User: The target is a type II toxin-antitoxin system RelE/ParE family toxin from Rhodobacterales: MKLHLKPRARADLLAIRAWGEDTWGPQRSREFLEGLIEAIERLLEFPHLGRARPAFFPGLRSIRYRGYVIFYIPEADRIEVIAVLHERRNQAALDFASRVEES

The starting nanobody is: QVQLVESGGGSVQAGGSLRLSCAASGNTSDVLRMGWFRQGPGKEREGVASINTLTDKTYYTDSVKGRFTISQDNAKNTIYLQMNSLKPEDTAMYFCAGFHFSSGEPRNEKANAYWGRGTQVTVSS

Predicted starting complex, target first:
């Protein structure tokens, strides 16, 4: 089982790191992002851990980590991470289909 | 598929410095951690330094702490290894590797790793 971050999901994570650096400082931001990455990596053991989100995109699931929602699609041989958004963001406005079509 | 290309190897006198580069291409969003491994004459391959490409957290083996510095340029998908105060025992083939880890510890070299072809570093006394 492999992990694949869609390009914009990786960009989401880097933006979270940058925001955390500005808000908490570099050390705390790194610790937060490490925990977030560990939560994503648990999906390799438990692909269906998350809540099903078919209203956003067929096969989409989500898990939460400390104010963020991680959107992903479990495949036969990989976990596709589609987006990482703050829980207060308007998630319905996101174009999940466009993100899924990225390489 | 990710391709890794090392550069910057060569020969140097003890006490000298070298800077290695490793450029990643392809679907680099899959690479959560990158690092350097080395294999000296008659020795097993060992980890040297690694960096988490998302958090910027670094790890070093004890024998290089204070002398080597790993860094990255996310815009170029490139990591660097600045090697200062080089010693003859640093002579080795240096390999760039990419992994799906956050802990800094490689899980499985063959299954979830991308490897470069290596670059030779030779330190003469």

How does it sit on the target?

Reply: In CDR1, S29 and D30 hydrogen-bond to the backbone of target L5, on a strand. In CDR2, L54 nestles among the helical target residues R10, L13, L14 and I37, while T55 rests against target L33 and E34. In CDR3, S102 hydrogen-bonds to target E41. All structures and outcomes here come from computed predictions of the interface, not from measurements.

User: What does D56N/S102D do?

Reply: It is predicted to be neutral, so the starting design remains the baseline. Position 56 in CDR2 only grazes the target, charged or not. S102D loses the hydrogen bonds to target E41, while binder T53 and N74 gain bonds to target R17, which may compensate.

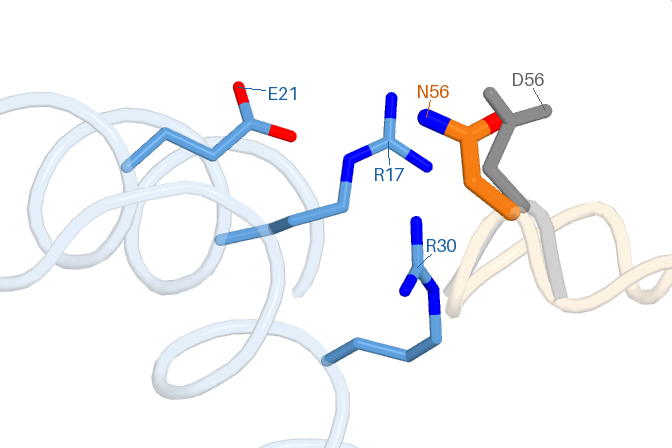
D56N near target R17, E21 and R30, with the old side chain gray, the new one orange and target residues blue. In every panel, a dashed line is a polar contact in that particular model; the text follows the consensus of the predictions, so the two can differ.

User: And T53L/L54I, in CDR2?

Reply: Predicted binding is about the same, and the baseline stays. Leucine cannot make T53's side-chain hydrogen bond to target R10, but its backbone bonds to target R17. I54 trades target L14 for L5 and keeps L13 and I37, so the hydrophobic patch stays covered.

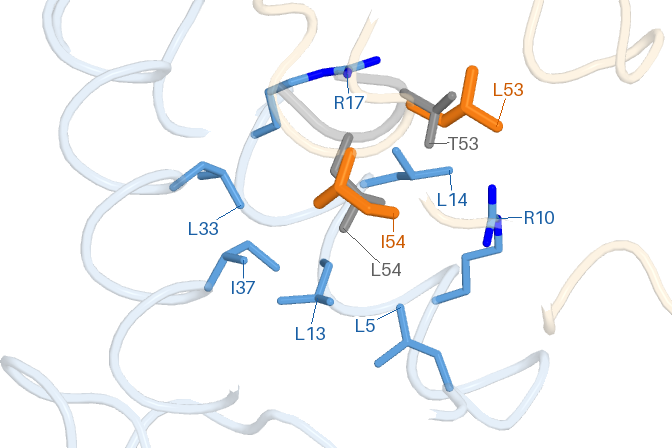
T53L and L54I with target L5, R10, L13, L14, R17 and I37.

User: How does D30S/S103R fare?

Reply: This mutant is predicted to bind far better and becomes the baseline. S30 gives up aspartate's hydrogen bond to target H4 but keeps the one to the target L5 backbone, and S29 gains a backbone bond to target R10. In CDR3, R103 brushes target E41, where serine had no lasting contact. A more positive binder may suit the acidic stretch around target E41, but these modest contact shifts hardly explain so large a gain, and neither change can be credited alone.

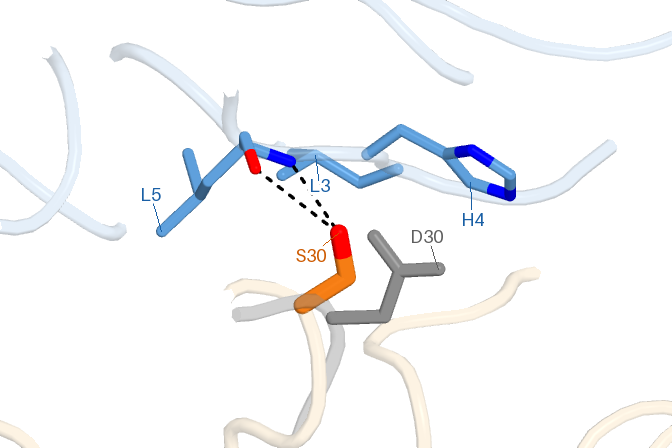
D30S beside target L3, H4 and L5.

User: What about S29R/L32D?

Reply: By the model, it is far less likely to bind than the new baseline. S29 fitted against target P7 and R10, and L32 against target L3 and L5. The mutant cannot be placed reliably, so its contacts are unknown. An arginine near target R10 and an acid among leucines are both plausible causes.

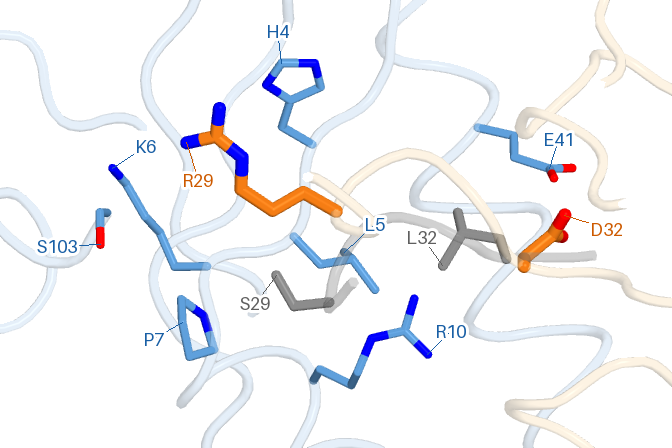
S29R and L32D with target residues including H4, L5, P7 and R10.

User: What happens with L54I/N112A?

Reply: The pair is predicted to be beneficial and joins D30S/S103R in the baseline. I54 keeps target L13, I37 and the backbone bond to R17, while letting go of R10 and L14. In CDR3, A112 drops asparagine's contact with target K2. Binder L32 shifts from target L5 to I37, and T53 gains a backbone bond to target R17, although D56 loses its salt bridge there. Isoleucine may seat the loop differently, but it was also in a neutral pair, so its own share is uncertain.

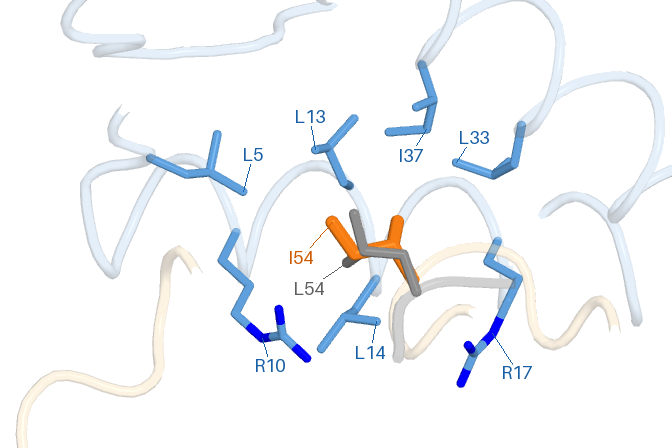
L54I among target R10, L13, L14, R17 and I37.

User: And S29T/F101Y?

Reply: It is predicted to bind far worse, and the baseline stands. T29 keeps serine's contacts. In the baseline, CDR3's F101 lies against target L3, L5, I37, I40 and E41, whereas Y101 finds no stable contact. That largely nonpolar surface may reject the added hydroxyl, though S29T could also contribute.

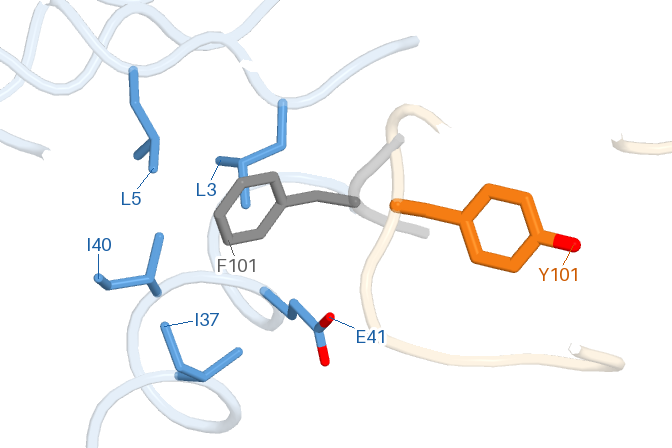
F101Y with target L3, L5, I37, I40 and E41.

User: What does N52H/T55L give?

Reply: The prediction is deleterious, so neither change is kept. H52 just reaches target I37, where asparagine made no steady contact. L55 retains target L33 and E34, adding I37 and a backbone bond to R30. However, binder L32 loses target I37 and F101 loses target L3, so a bulkier CDR2 may displace useful packing elsewhere.

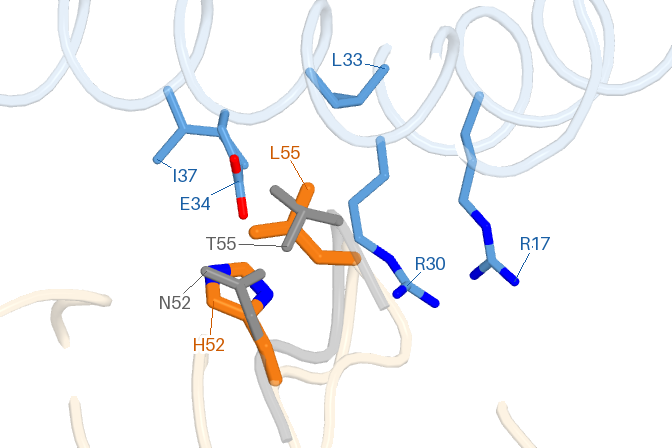
N52H and T55L near target R30, L33, E34 and I37.

User: How about S29R/T55N?

Reply: The model makes binding far less likely, and the mutant is dropped. No dependable pose shows what replaces S29's hydrogen bonds or T55's contact with target L33 and E34. Both mutants with S29R have lost a clear pose, which casts suspicion on the arginine without isolating it.

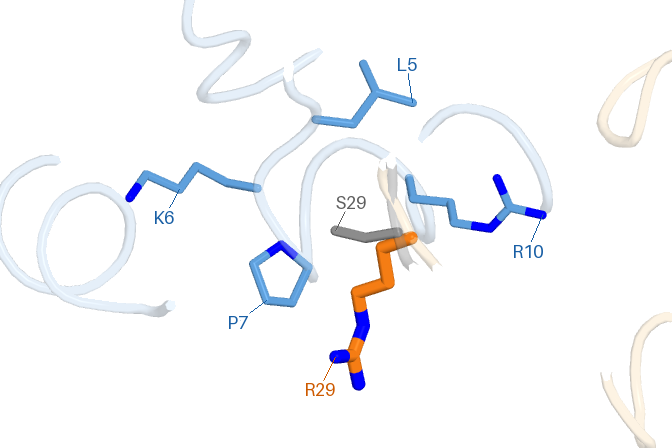
S29R with target L5, K6, P7 and R10.

User: And S30R/S102N?

Reply: This one is predicted to bind worse than the baseline. The binder's new R30 loses serine's bond to the target L5 backbone and lies against target H4 and K2, where the lysine's positive charge may repel it. Neighboring S29 loses target P7 and R10. N102 gains a backbone bond to target E41 and firmer contact with L44, apparently too little to compensate.

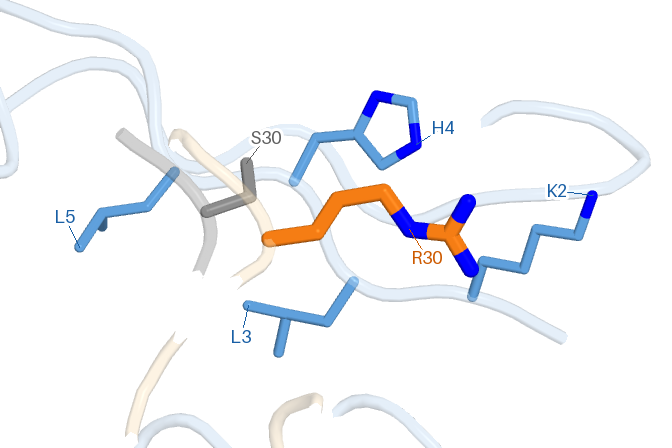
S30R beside target K2, L3, H4 and L5.

User: What is the effect of S29Y/I54M?

Reply: It is predicted to be strongly deleterious and is set aside. Y29 still touches target P7 and R10 but loses the bond to the L5 backbone, probably because its hydroxyl sits much farther out than serine's. M54 keeps isoleucine's partners and adds target R10 and L14, so touching more residues does not guarantee a better prediction.

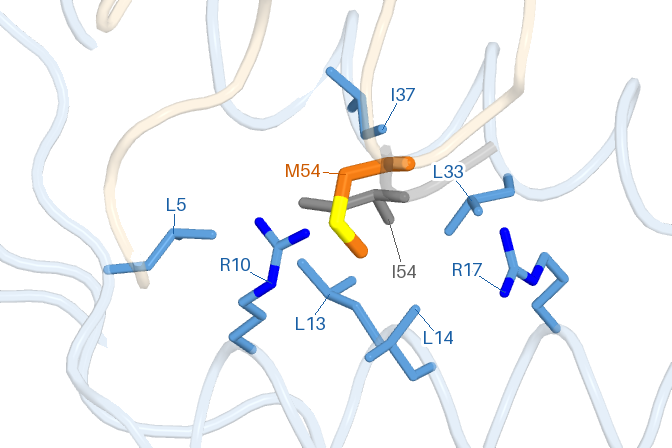
I54M among target R10, L13, L14, R17 and I37.

User: What about V31E/F101V?

Reply: Predicted binding is far worse, so the baseline holds. E31 keeps the bond to target R10, which is made through the binder's backbone. V101 only skims target L3, E41 and L44, and seems too short to fill the surface that phenylalanine covered. A cost from the new charge at 31 cannot be excluded.

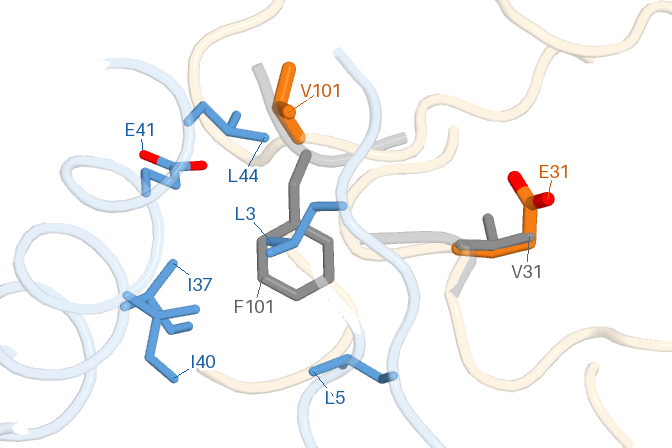
V31E and F101V with target L3, L5, I37, I40, E41 and L44.

User: And T55G/R103K?

Reply: This mutant is much less likely to bind, by the model, and is not kept. Glycine has no side chain to lay against target L33 and E34, and may loosen the loop. In the baseline, R103 runs along target E41 and L44 and forms a salt bridge with E45; K103 pairs with target E38 instead. Keeping the charge does not preserve the partner here.

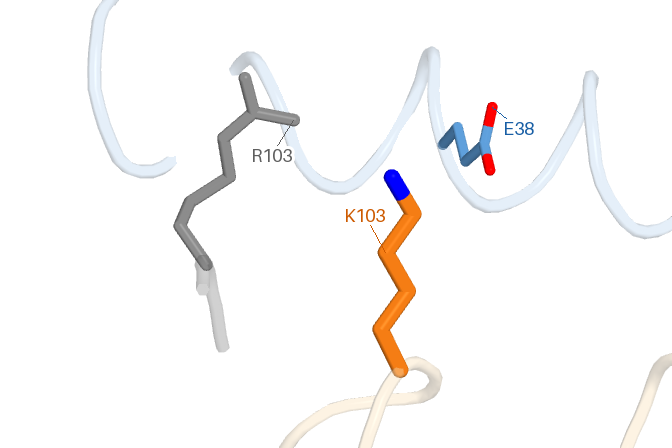
R103K and target E38, with the old binder laid onto the new pose.

User: How does F101M/S102I compare?

Reply: It is predicted to bind worse, leaving the baseline unchanged. M101 holds none of phenylalanine's contacts steadily, while I102 settles against target I37 and E41, where serine was only loosely engaged. Isoleucine may partly cover the vacated surface, but a flexible hydrophobic chain at 101 appears to be no substitute for the ring.

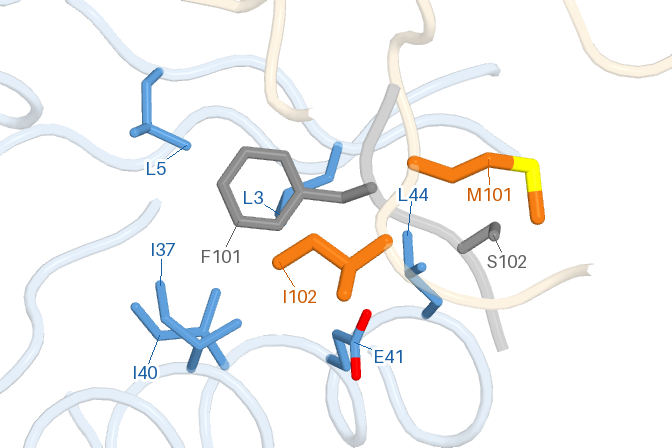
F101M and S102I with target L3, L5, I37, I40, E41 and L44.

User: What does L32Q/R103H do?

Reply: The pair is predicted to be deleterious and is discarded. Polar Q32 only grazes target I37, which leucine pressed against. H103, shorter than arginine and mostly uncharged, keeps target E41 but loses L44 and the E45 salt bridge. Either loss could matter, and binder F101 also slips off target I40.

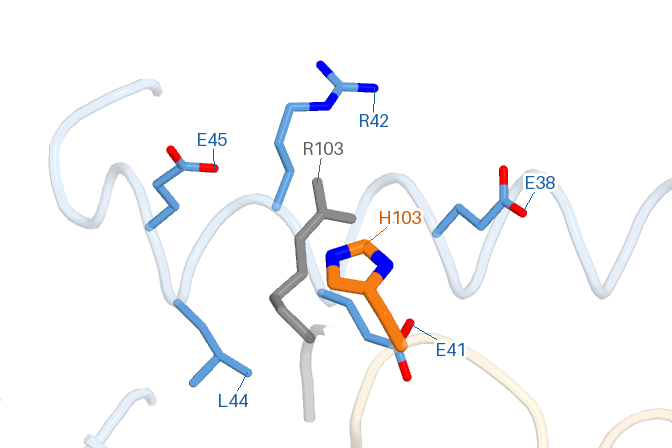
R103H near target E38, E41, R42, L44 and E45.

User: And T28A/V31Y?

Reply: Binding is predicted to be far worse than for the baseline. The changed residues' own contacts do not explain it: position 28 still brushes target R10, and 31 keeps its backbone bond there. But S29 no longer rests against target P7 and R10, and S30 loses its bond to target L5, suggesting that CDR1 has shifted.

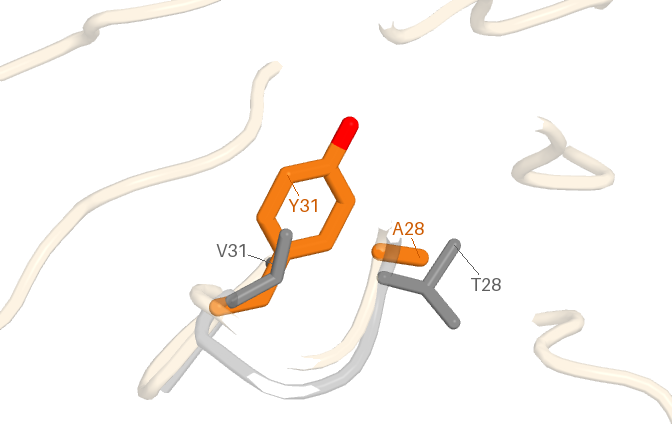
T28A and V31Y, with no target residue close enough to be drawn.

User: What about S30G/T53A?

Reply: The model finds it far less likely to bind, so it is not carried forward. Each change removes a hydroxyl: G30 loses the bond to the target L5 backbone, and A53 loses the bond to target R10 while keeping its backbone bond to R17. A new backbone bond between binder S29 and target L5 does not appear to make up for them.

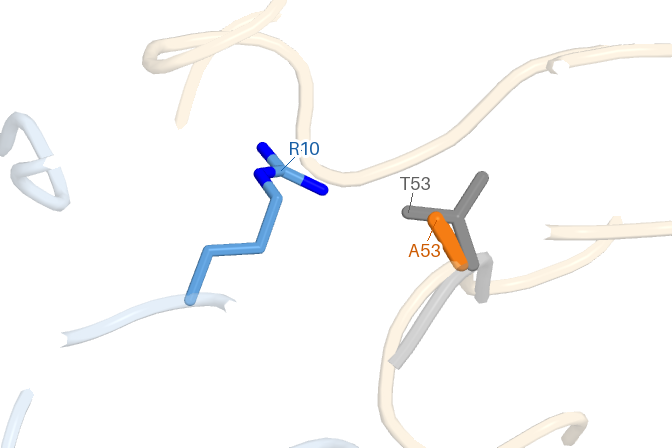
T53A beside target R10.

User: How does S29T/I54S fare?

Reply: It is predicted to be strongly deleterious, and the baseline stays. The pose is too uncertain to read new contacts. Small, polar serine would probably leave target L13 and I37 uncovered, but S29T also appeared in another mutant predicted to bind far worse, so either change may be responsible.

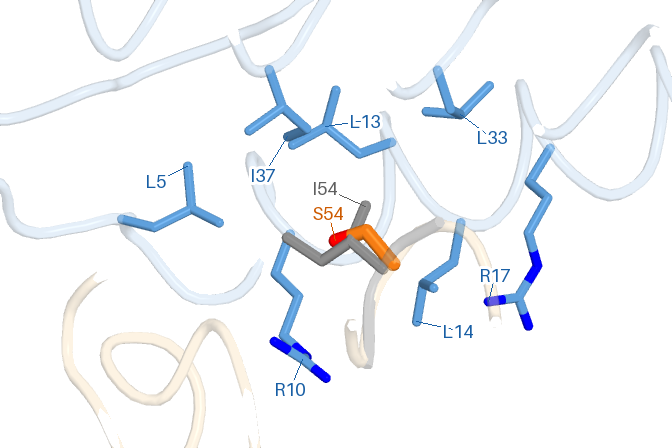
I54S with target L5, R10, L13, R17 and I37, the mutant laid onto the earlier design's pose.

User: Which design is best overall, and what does this target want from a binder?

Reply: The best carries D30S/L54I/S103R/N112A. It is predicted to bind far better than the start, with a confidently modelled interface: QVQLVESGGGSVQAGGSLRLSCAASGNTSSVLRMGWFRQGPGKEREGVASINTITDKTYYTDSVKGRFTISQDNAKNTIYLQMNSLKPEDTAMYFCAGFHFSRGEPRNEKAAAYWGRGTQVTVSS

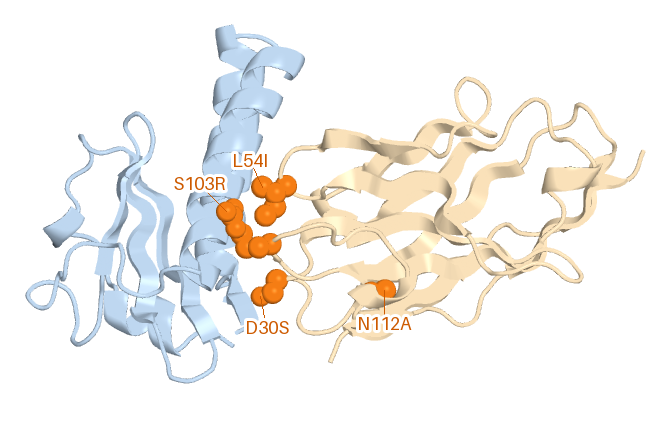
The whole final complex, with the target pale blue, the binder pale orange and side chains that differ from the start as orange spheres.

Because the changes came in pairs, preferences at single positions are inferences. The predictions favor hydrophobic side chains gathered around target I37: leucine at binder position 32, isoleucine or leucine at 54, and phenylalanine at 101, which also covers target L3, L5 and I40. Every mutant replacing that ring is predicted to bind worse.

Around this center, they favor serines at binder positions 29 and 30 to hydrogen-bond with the target L5 backbone, threonine at 55 against target L33 and E34, and arginine at 103 to reach target E45. Binder V31, T53 and framework N74 supply hydrogen bonds to target R10 or R17, although leucine at 53 was tolerated alongside L54I.

They disfavor added bulk or charge at binder positions 29 to 31, polar residues at 32 or 54, glycine at 30 or 55, and lysine or histidine at 103. Extra contacts are also no advantage in these predictions when they come with an unseated CDR1 or F101.